The target, a haloacid dehalogenase-like hydrolase from Chloroflexota: MSLLLFDVDSTLVNSRGAGRLALARALQAAYGMSGEIEVIPLAGSTDWRAVREALTPAGLSEADIMAGWPEFCRLAPIYLQQTIVERGLDPCPGALELLAALQPAVARNQALLGLVTGNLETTAPVKLRGAGINPAQFRLGGYGSDSGDRNVLPRLAVERAAALTGQSFTGKAVVVIGDTPADIACGQAIGAATVAVATGPYPMDALAAAGADWVFEDLRDTEALLSVLLHDGQKPNGSPCR

The starting design, a minibinder of 77 residues: SLPDQLRQAGENMVYLLPFITKEEFINLFGSTLEILIKKARDRGYSEEEIEKFLEAAPEIFKESLPDFLEEKEKRAQ

Co-folded model of the target and the binder:
Amino acid sequence: MSLLLFDVDSTLVNSRGAGRLALARALQAAYGMSGEIEVIPLAGSTDWRAVREALTPAGLSEADIMAGWPEFCRLAPIYLQQTIVERGLDPCPGALELLAALQPAVARNQALLGLVTGNLETTAPVKLRGAGINPAQFRLGGYGSDSGDRNVLPRLAVERAAALTGQSFTGKAVVVIGDTPADIACGQAIGAATVAVATGPYPMDALAAAGADWVFEDLRDTEALLSVLLHDGQKPNGSPCR
Amino acid sequence: SLPDQLRQAGENMVYLLPFITKEEFINLFGSTLEILIKKARDRGYSEEEIEKFLEAAPEIFKESLPDFLEEKEKRAQ
Repeated sequence: MSLLLFDVDSTLVNSRGAGRLALARALQAAYGMSGEIEVIPLAGSTDWRAVREALTPAGLSEADIMAGWPEFCRLAPIYLQQTIVERGLDPCPGALELLAALQPAVARNQALLGLVTGNLETTAPVKLRGAGINPAQFRLGGYGSDSGDRNVLPRLAVERAAALTGQSFTGKAVVVIGDTPADIACGQAIGAATVAVATGPYPMDALAAAGADWVFEDLRDTEALLSVLLHDGQKPNGSPCR
Repeated sequence: SLPDQLRQAGENMVYLLPFITKEEFINLFGSTLEILIKKARDRGYSEEEIEKFLEAAPEIFKESLPDFLEEKEKRAQ
């Protein structure tokens, strides 16, 4: 059985800035300021790291940031629901078709779907539903609420998959699907297969240079993606696919 | 469509219920309708079309409500 770990932003959903705006509003409410949130890079990060990077330049200590973090986490999904309605949120090209095409394999226990995302555990389902994606199909995850270090998240997801199924997932039986070099790096940290999509800020050649086993322009080539994702961890050479 | 957007929002609001107060829920529902009305006007919807949407909004939301009541009872256990 393959464990398929999807990133959310710029892989499954295009938030149209709704995510950044929600963070800004939650920061304003929880800390009295939004800091540098409008200028820091969010791609490949985690929400904890984004909050620290936004607030530290404004003079908040780590203790100040930690003290406000629980209220920020409570407010973030509320503001996110609001900003999704304001800005819209779309599935990425091919995401709905790919997820639908994976369902037969999921039903036969050939694939297990999960998330690896910098989002909080509470905000990831809100984004997915906003894009028309049923979040219940993702049975487990590694979230930005678990750790600010993205490289920790795939290991947590694998541990949770093992606890859920009683089955061990190692090496190329685990597939990480994402749009950034950080997604590729976090998959490599556990020896997983890596599938990159150029639907975020990084072009295909940058993702290939980062060492992805497979690079696609987007998720529209359903047949090619199914072949790569359902290869039972037996990918012989990690040859790039287009 | 605006009805689909309201339905999706309703499902998310049901999901959020364990994390928010009753007042926050009511305020989020009201702000959702206000935003969707503004979007409809920006897209050129007539006031008659908007009125029909508003008349249908409680019914669209009610389609999600049975799951909320079942979910809240389960979490109270």

The site lay along a target helix bearing Arg74, Pro77, Ile78, Gln81, Gln82, Val85 and Glu86, next to a patch formed by target Thr122, Val126 and Arg129. The binder met it with its first two helices and the loop between them. All structures, and every verdict on whether a mutation strengthened, weakened or maintained binding, came from computation rather than experiment. Each variant was made from and compared with the baseline, the best design up to that point.

Phe19→His + Thr32→Lys came out behind the starting design in the prediction. In the binder's loop, Phe19 had rested on target Thr122, while Thr32 in the second helix had touched target Val85. The binder now docked differently, with His19 against target Trp48, Trp69, Ser145 and Ser147, and Lys32 without a stable partner. Making both contacts more polar may have undermined the original arrangement.

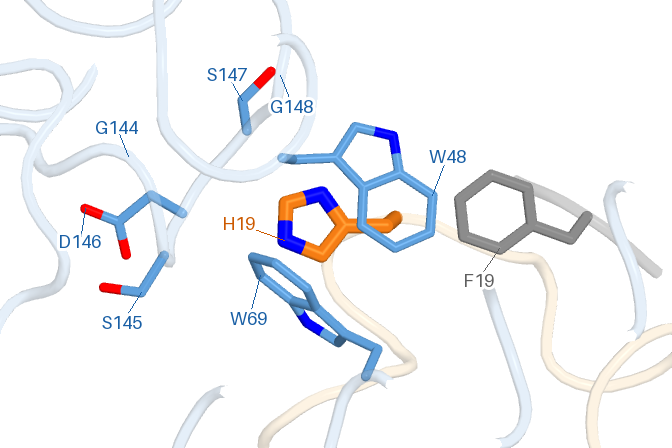
Phe19→His near target Trp48, Trp69, Ser145 and Ser147, with the old binder overlaid on the new pose, the old side chain gray, the new one orange and target residues blue. Throughout, dashed lines are the polar contacts of just the one model drawn; the description keeps to bonds found in a majority of the models.

Leu16→Ile + Phe19→His was predicted to impair binding. Both loop positions kept their partners, target Pro77 and Thr122 respectively, and Ile16 also reached target Gln81. The first helix gained contacts too, but its Asn12 lost its hold on target Val126 and its packing against target Gln81. The new contacts apparently did not repay the cost of the mutations.

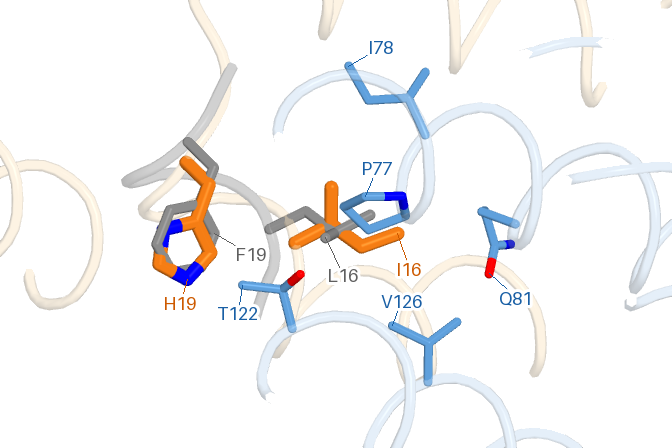
Leu16→Ile + Phe19→His beside target Pro77, Gln81, Thr122 and Val126.

Gln8→Ser + Leu16→Phe was strongly disfavored by the calculation. Gln8, in the first helix, had only grazed the area around target Arg129, whereas Leu16 had sat against target Pro77. No reliable complex emerged. An aromatic ring may have been too bulky at position 16, though its effect could not be separated from that of the serine.

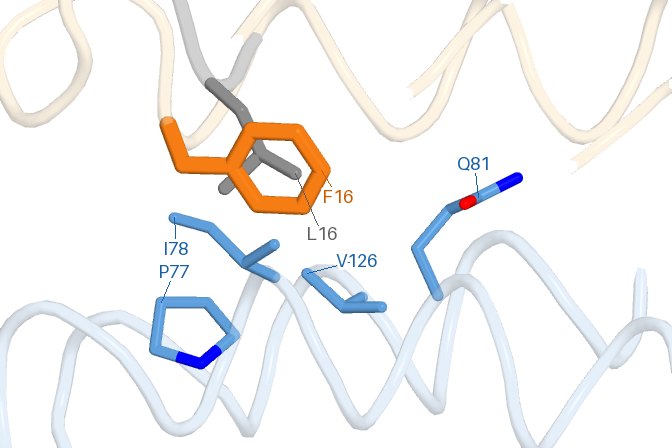
Leu16→Phe with target Pro77, Ile78, Gln81 and Val126.

Tyr15→Asn + Ile20→Met was expected to hurt badly. Tyr15 in the first helix had lain across target Thr122, Pro125 and Val126, hydrogen bonding to the threonine's backbone, and Ile20 in the loop had covered target Ile78. The variant could not be placed with confidence. Asparagine lacks the ring's broad surface and methionine is more flexible than isoleucine, so either could have loosened the fit.

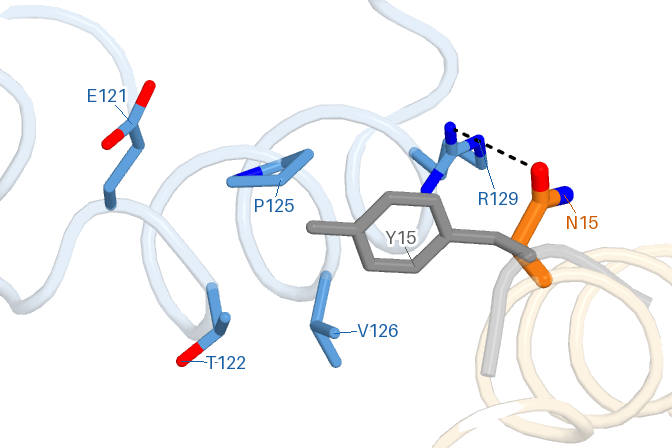
Tyr15→Asn facing target Thr122, Pro125, Val126 and Arg129.

Leu16→Tyr + Glu24→Val was far inferior by the score, and its binding mode was uncertain. It put a large ring where leucine had met target Pro77. It also removed the negative charge with which Glu24, in the second helix, had formed a salt bridge to target Arg74. Both were plausible causes.

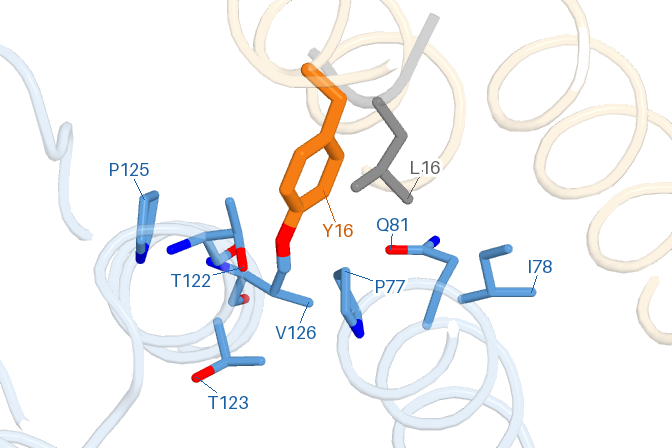
Leu16→Tyr among target Pro77, Ile78, Gln81, Thr122 and Val126.

Glu11→Leu + Tyr15→His was disfavored by the calculation. In the first helix, Glu11 had leaned on target Arg129, but Leu11 found no lasting partner. His15 hydrogen bonded to that arginine and lay against it, giving up the tyrosine's contacts with target Thr122, Pro125 and Val126. Met13 reached target Gln81, while Asn12 lost its hydrogen bonds to that residue and to the backbone of target Val126. The contacts gained seemed not to make up for those lost.

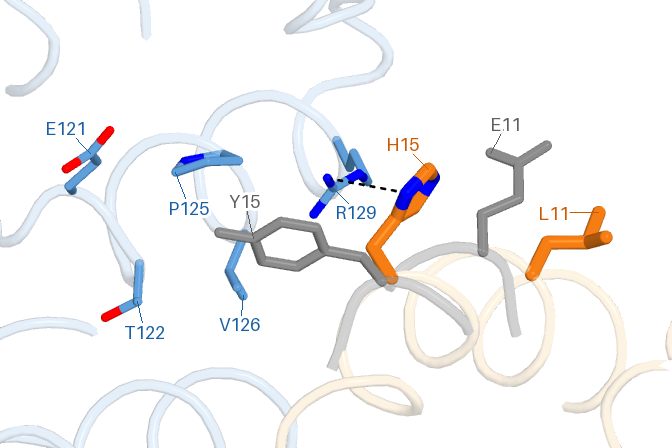
Glu11→Leu + Tyr15→His beside target Thr122, Pro125, Val126 and Arg129.

Asn12→Phe + Leu16→Val fell far behind in the prediction, with no dependable pose. Asn12 had hydrogen bonded to target Gln81 and to the backbone of target Val126, which a phenylalanine side chain cannot do. Valine, being shorter than leucine, may also have struggled to reach target Pro77.

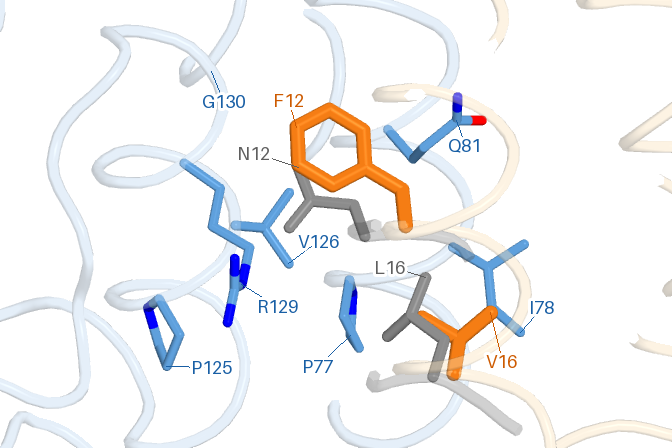
Asn12→Phe + Leu16→Val near target Pro77, Gln81, Val126 and Arg129.

Ile20→Glu + Glu24→Leu was predicted to impair binding severely. The pair placed a charge where the binder had touched nonpolar target Ile78, and a hydrocarbon where it had paired with positive target Arg74. No trustworthy structure resulted, suggesting that an acid nearby was no substitute for having each kind of side chain opposite its partner.

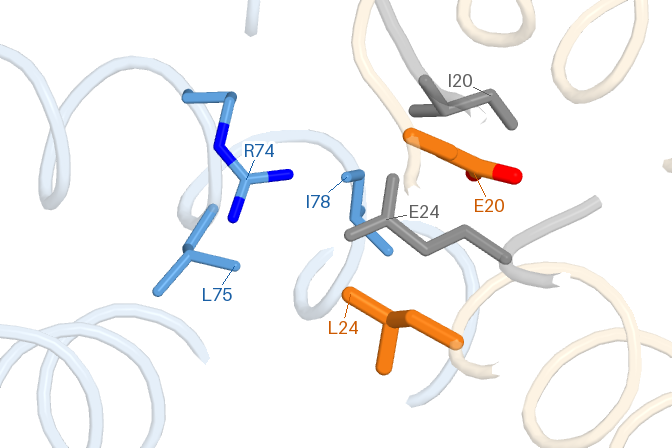
Ile20→Glu + Glu24→Leu opposite target Arg74, Leu75 and Ile78.

Ala9→Ile + Asn12→Phe was heavily disfavored by the calculation. Ala9 had just brushed target Gln81 and Val85, one helical turn from the hydrogen bonds of Asn12. With both enlarged, the binder found no clear placement, perhaps because this face of the first helix had become crowded.

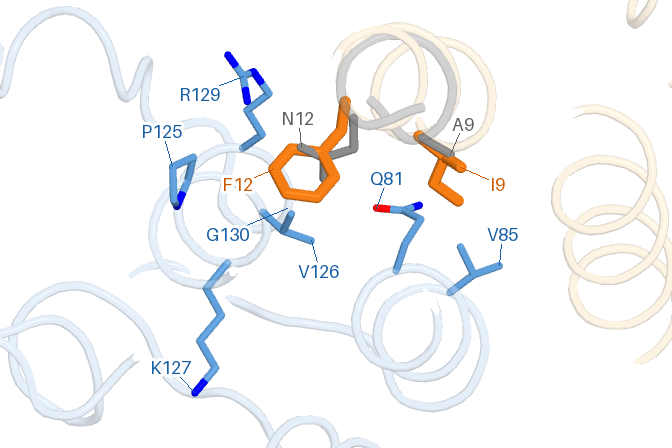
Ala9→Ile + Asn12→Phe, overlaid on the baseline pose, with target Gln81, Val85, Val126 and Arg129.

Phe19→Tyr + Pro66→Ala came out ahead in the prediction and became the baseline. Tyr19 kept the contact with target Thr122, and its backbone now hydrogen bonded to target Arg74. Position 66, in the third helix, had no lasting target contact before or after, but alanine generally suits a helix better than proline does. The gain could have come from the interface, the fold or both.

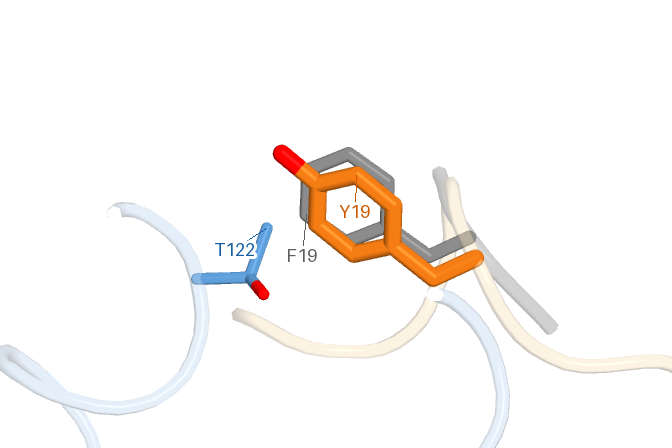
Phe19→Tyr beside target Thr122.

Against this new baseline, Ala9→Arg + Glu24→Val was expected to hurt greatly. A long, charged side chain replaced the small one near target Gln81 and Val85, and valine could not sustain the salt bridge to target Arg74. The modelled complex was too uncertain to show which mattered more.

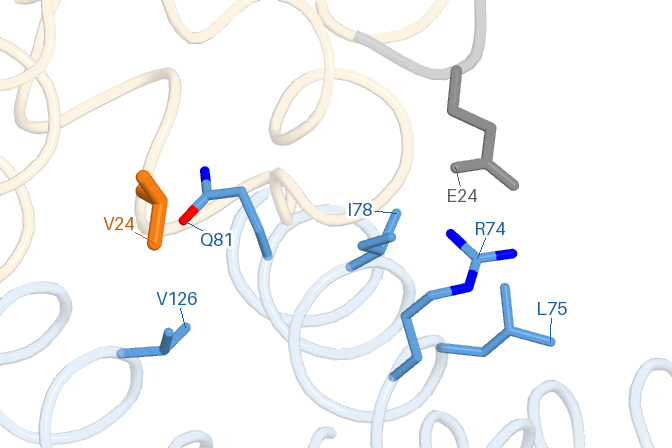
Glu24→Val, overlaid on the baseline pose, with target Arg74, Leu75 and Ile78.

Leu17→Pro + Asp67→Glu was markedly inferior by the score and gave no convincing pose. Neither Leu17 in the loop nor Asp67 in the third helix had touched the target consistently, so the contacts did not explain this large drop.

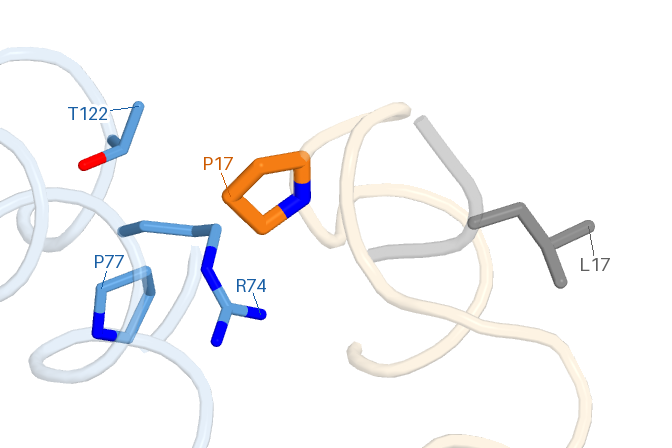
Leu17→Pro, overlaid on the baseline pose, with target Arg74, Pro77 and Thr122.

Glu24→Arg + Leu36→Lys came out far behind in the prediction, leaving the docking unresolved. Arginine at position 24 would have faced target Arg74, probably turning attraction into repulsion. Farther along the second helix, lysine brought a charge to the spot where Leu36 had made a hydrophobic contact with target Val85.

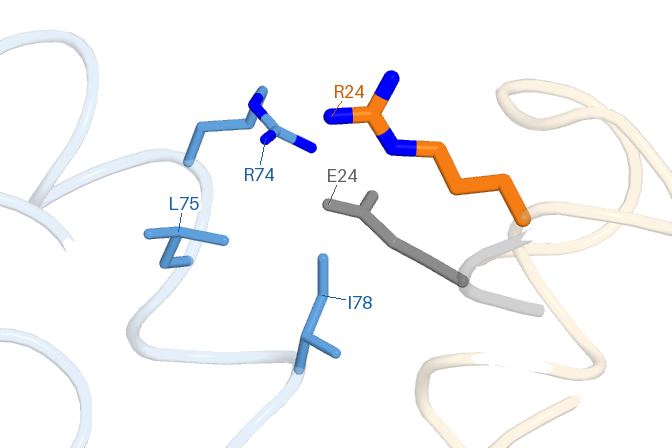
Glu24→Arg, overlaid on the baseline pose, with target Arg74, Leu75 and Ile78.

Leu17→Pro + Thr32→Ile was predicted to improve binding greatly, and both mutations joined the baseline. Unlike the leucine, Pro17 settled against target Pro77 and Thr122. Ile32 still met target Val85, now with a wholly nonpolar side chain. Nearby, Met13 came to rest on target Gln81 and Tyr19 hydrogen bonded to the backbone of target Cys73 and Arg74, while Asn12 gave up its bonds to target Gln81 and Val126. Proline may have held the loop in a complementary shape while isoleucine firmed up the second helix's contact. Yet the same proline had fared very poorly alongside Asp67→Glu, so the credit belonged to the pair.

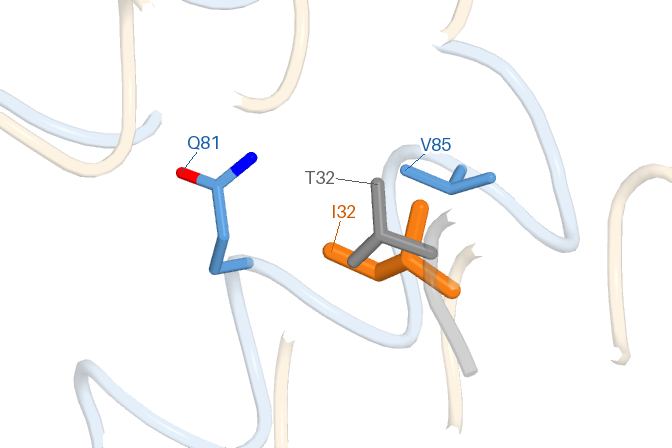
Thr32→Ile next to target Gln81 and Val85.

Leu16→Glu + Leu36→Met was strongly disfavored by the calculation. Glu16 left target Pro77 for target Pro125, Val126 and Arg129, forming a salt bridge with the arginine, and Met36 scarcely reached target Val85. The recently gained packing of Met13 and hydrogen bonds of Tyr19 disappeared. The new ion pair seemed a poor trade for the fit along the target helix.

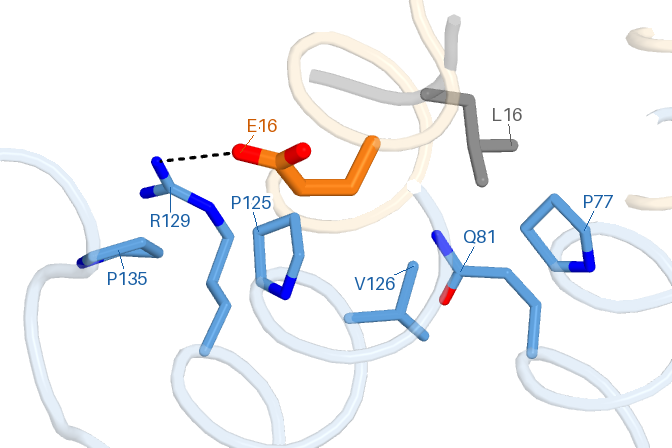
Leu16→Glu among target Pro77, Pro125, Val126 and Arg129.

Ala9→Gln + Tyr15→Trp was far inferior by the score. In the baseline, Ala9 lay at the edge of target Gln81 and Val85, and Tyr15 now leaned on target Arg129. Both replacements added bulk to the first helix, which might explain why no well-defined complex formed.

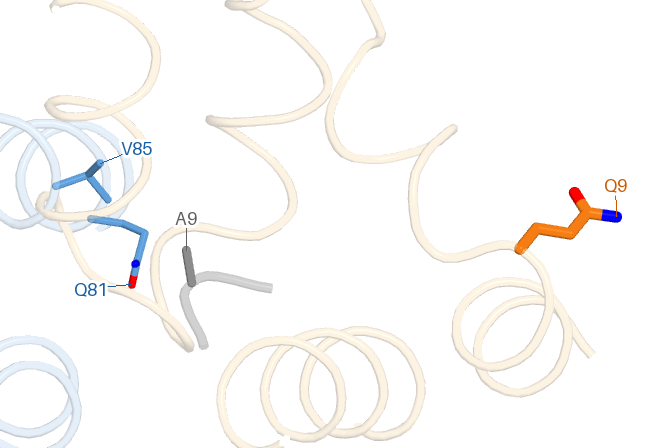
Ala9→Gln, overlaid on the baseline pose, with target Gln81 and Val85.

Asn12→Ser + Ile20→Val came out about level in the prediction and was not carried forward. Where Asn12 had rested on target Arg129, Ser12 hydrogen bonded to target Gln81, which Leu16 now touched as well. Val20 preserved the contact with target Ile78. Smaller side chains of similar chemistry appeared to be tolerated together.

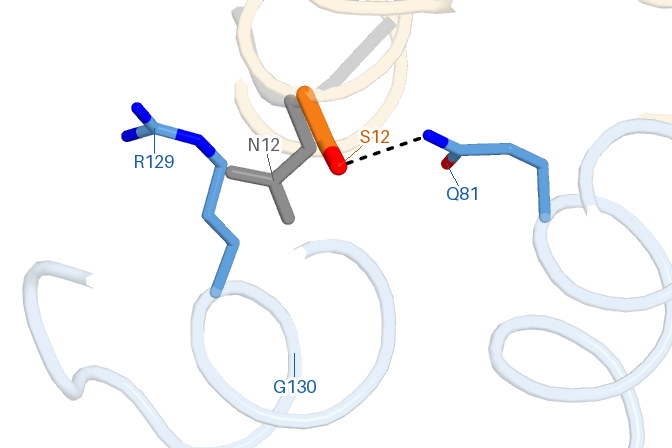
Asn12→Ser near target Gln81, Arg129 and Gly130.

The best design, far ahead of the start in the prediction, carried Leu17→Pro + Phe19→Tyr + Thr32→Ile + Pro66→Ala: SLPDQLRQAGENMVYLPPYITKEEFINLFGSILEILIKKARDRGYSEEEIEKFLEAAPEIFKESLADFLEEKEKRAQ

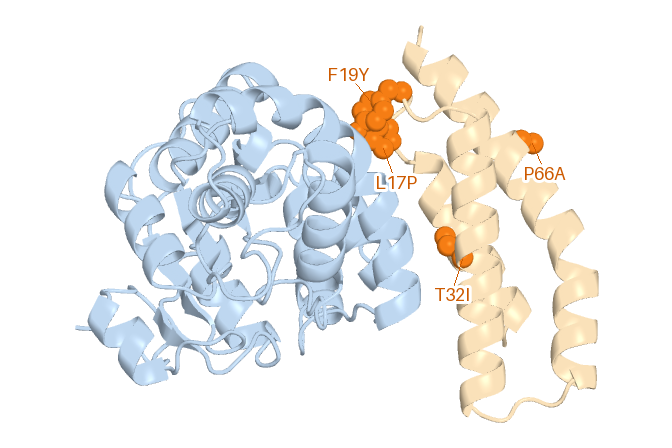
The final complex, with the target pale blue, the binder pale orange and the side chains that differ from the start as orange spheres.

The predictions favored a binder that covered the target helix with nonpolar side chains of moderate size: Leu16 and Pro17 on target Pro77, Ile20 and Leu28 on target Ile78, Met13 on target Gln81, and Ile32, Ile35 and Leu36 around target Val85. Polar groups secured both ends of this strip. At one end, acidic Glu24 paired with target Arg74, and Tyr19 bonded to the backbone of target Cys73 and Arg74. Toward the other, Ser31 bonded to target Gln82, and Lys39 to the backbone of target Val85 and Glu86. On the neighboring patch, a small polar residue at position 12 and tyrosine at 15 met target Arg129.

Because mutations came in pairs, the lessons for single positions remained inferences. The predictions disfavored variants that removed the acid at binder position 24, added bulk at 9 or 12, replaced Tyr15 or Leu16, put histidine at 19, or brought charge to the nonpolar contacts at 16, 20, 32 or 36.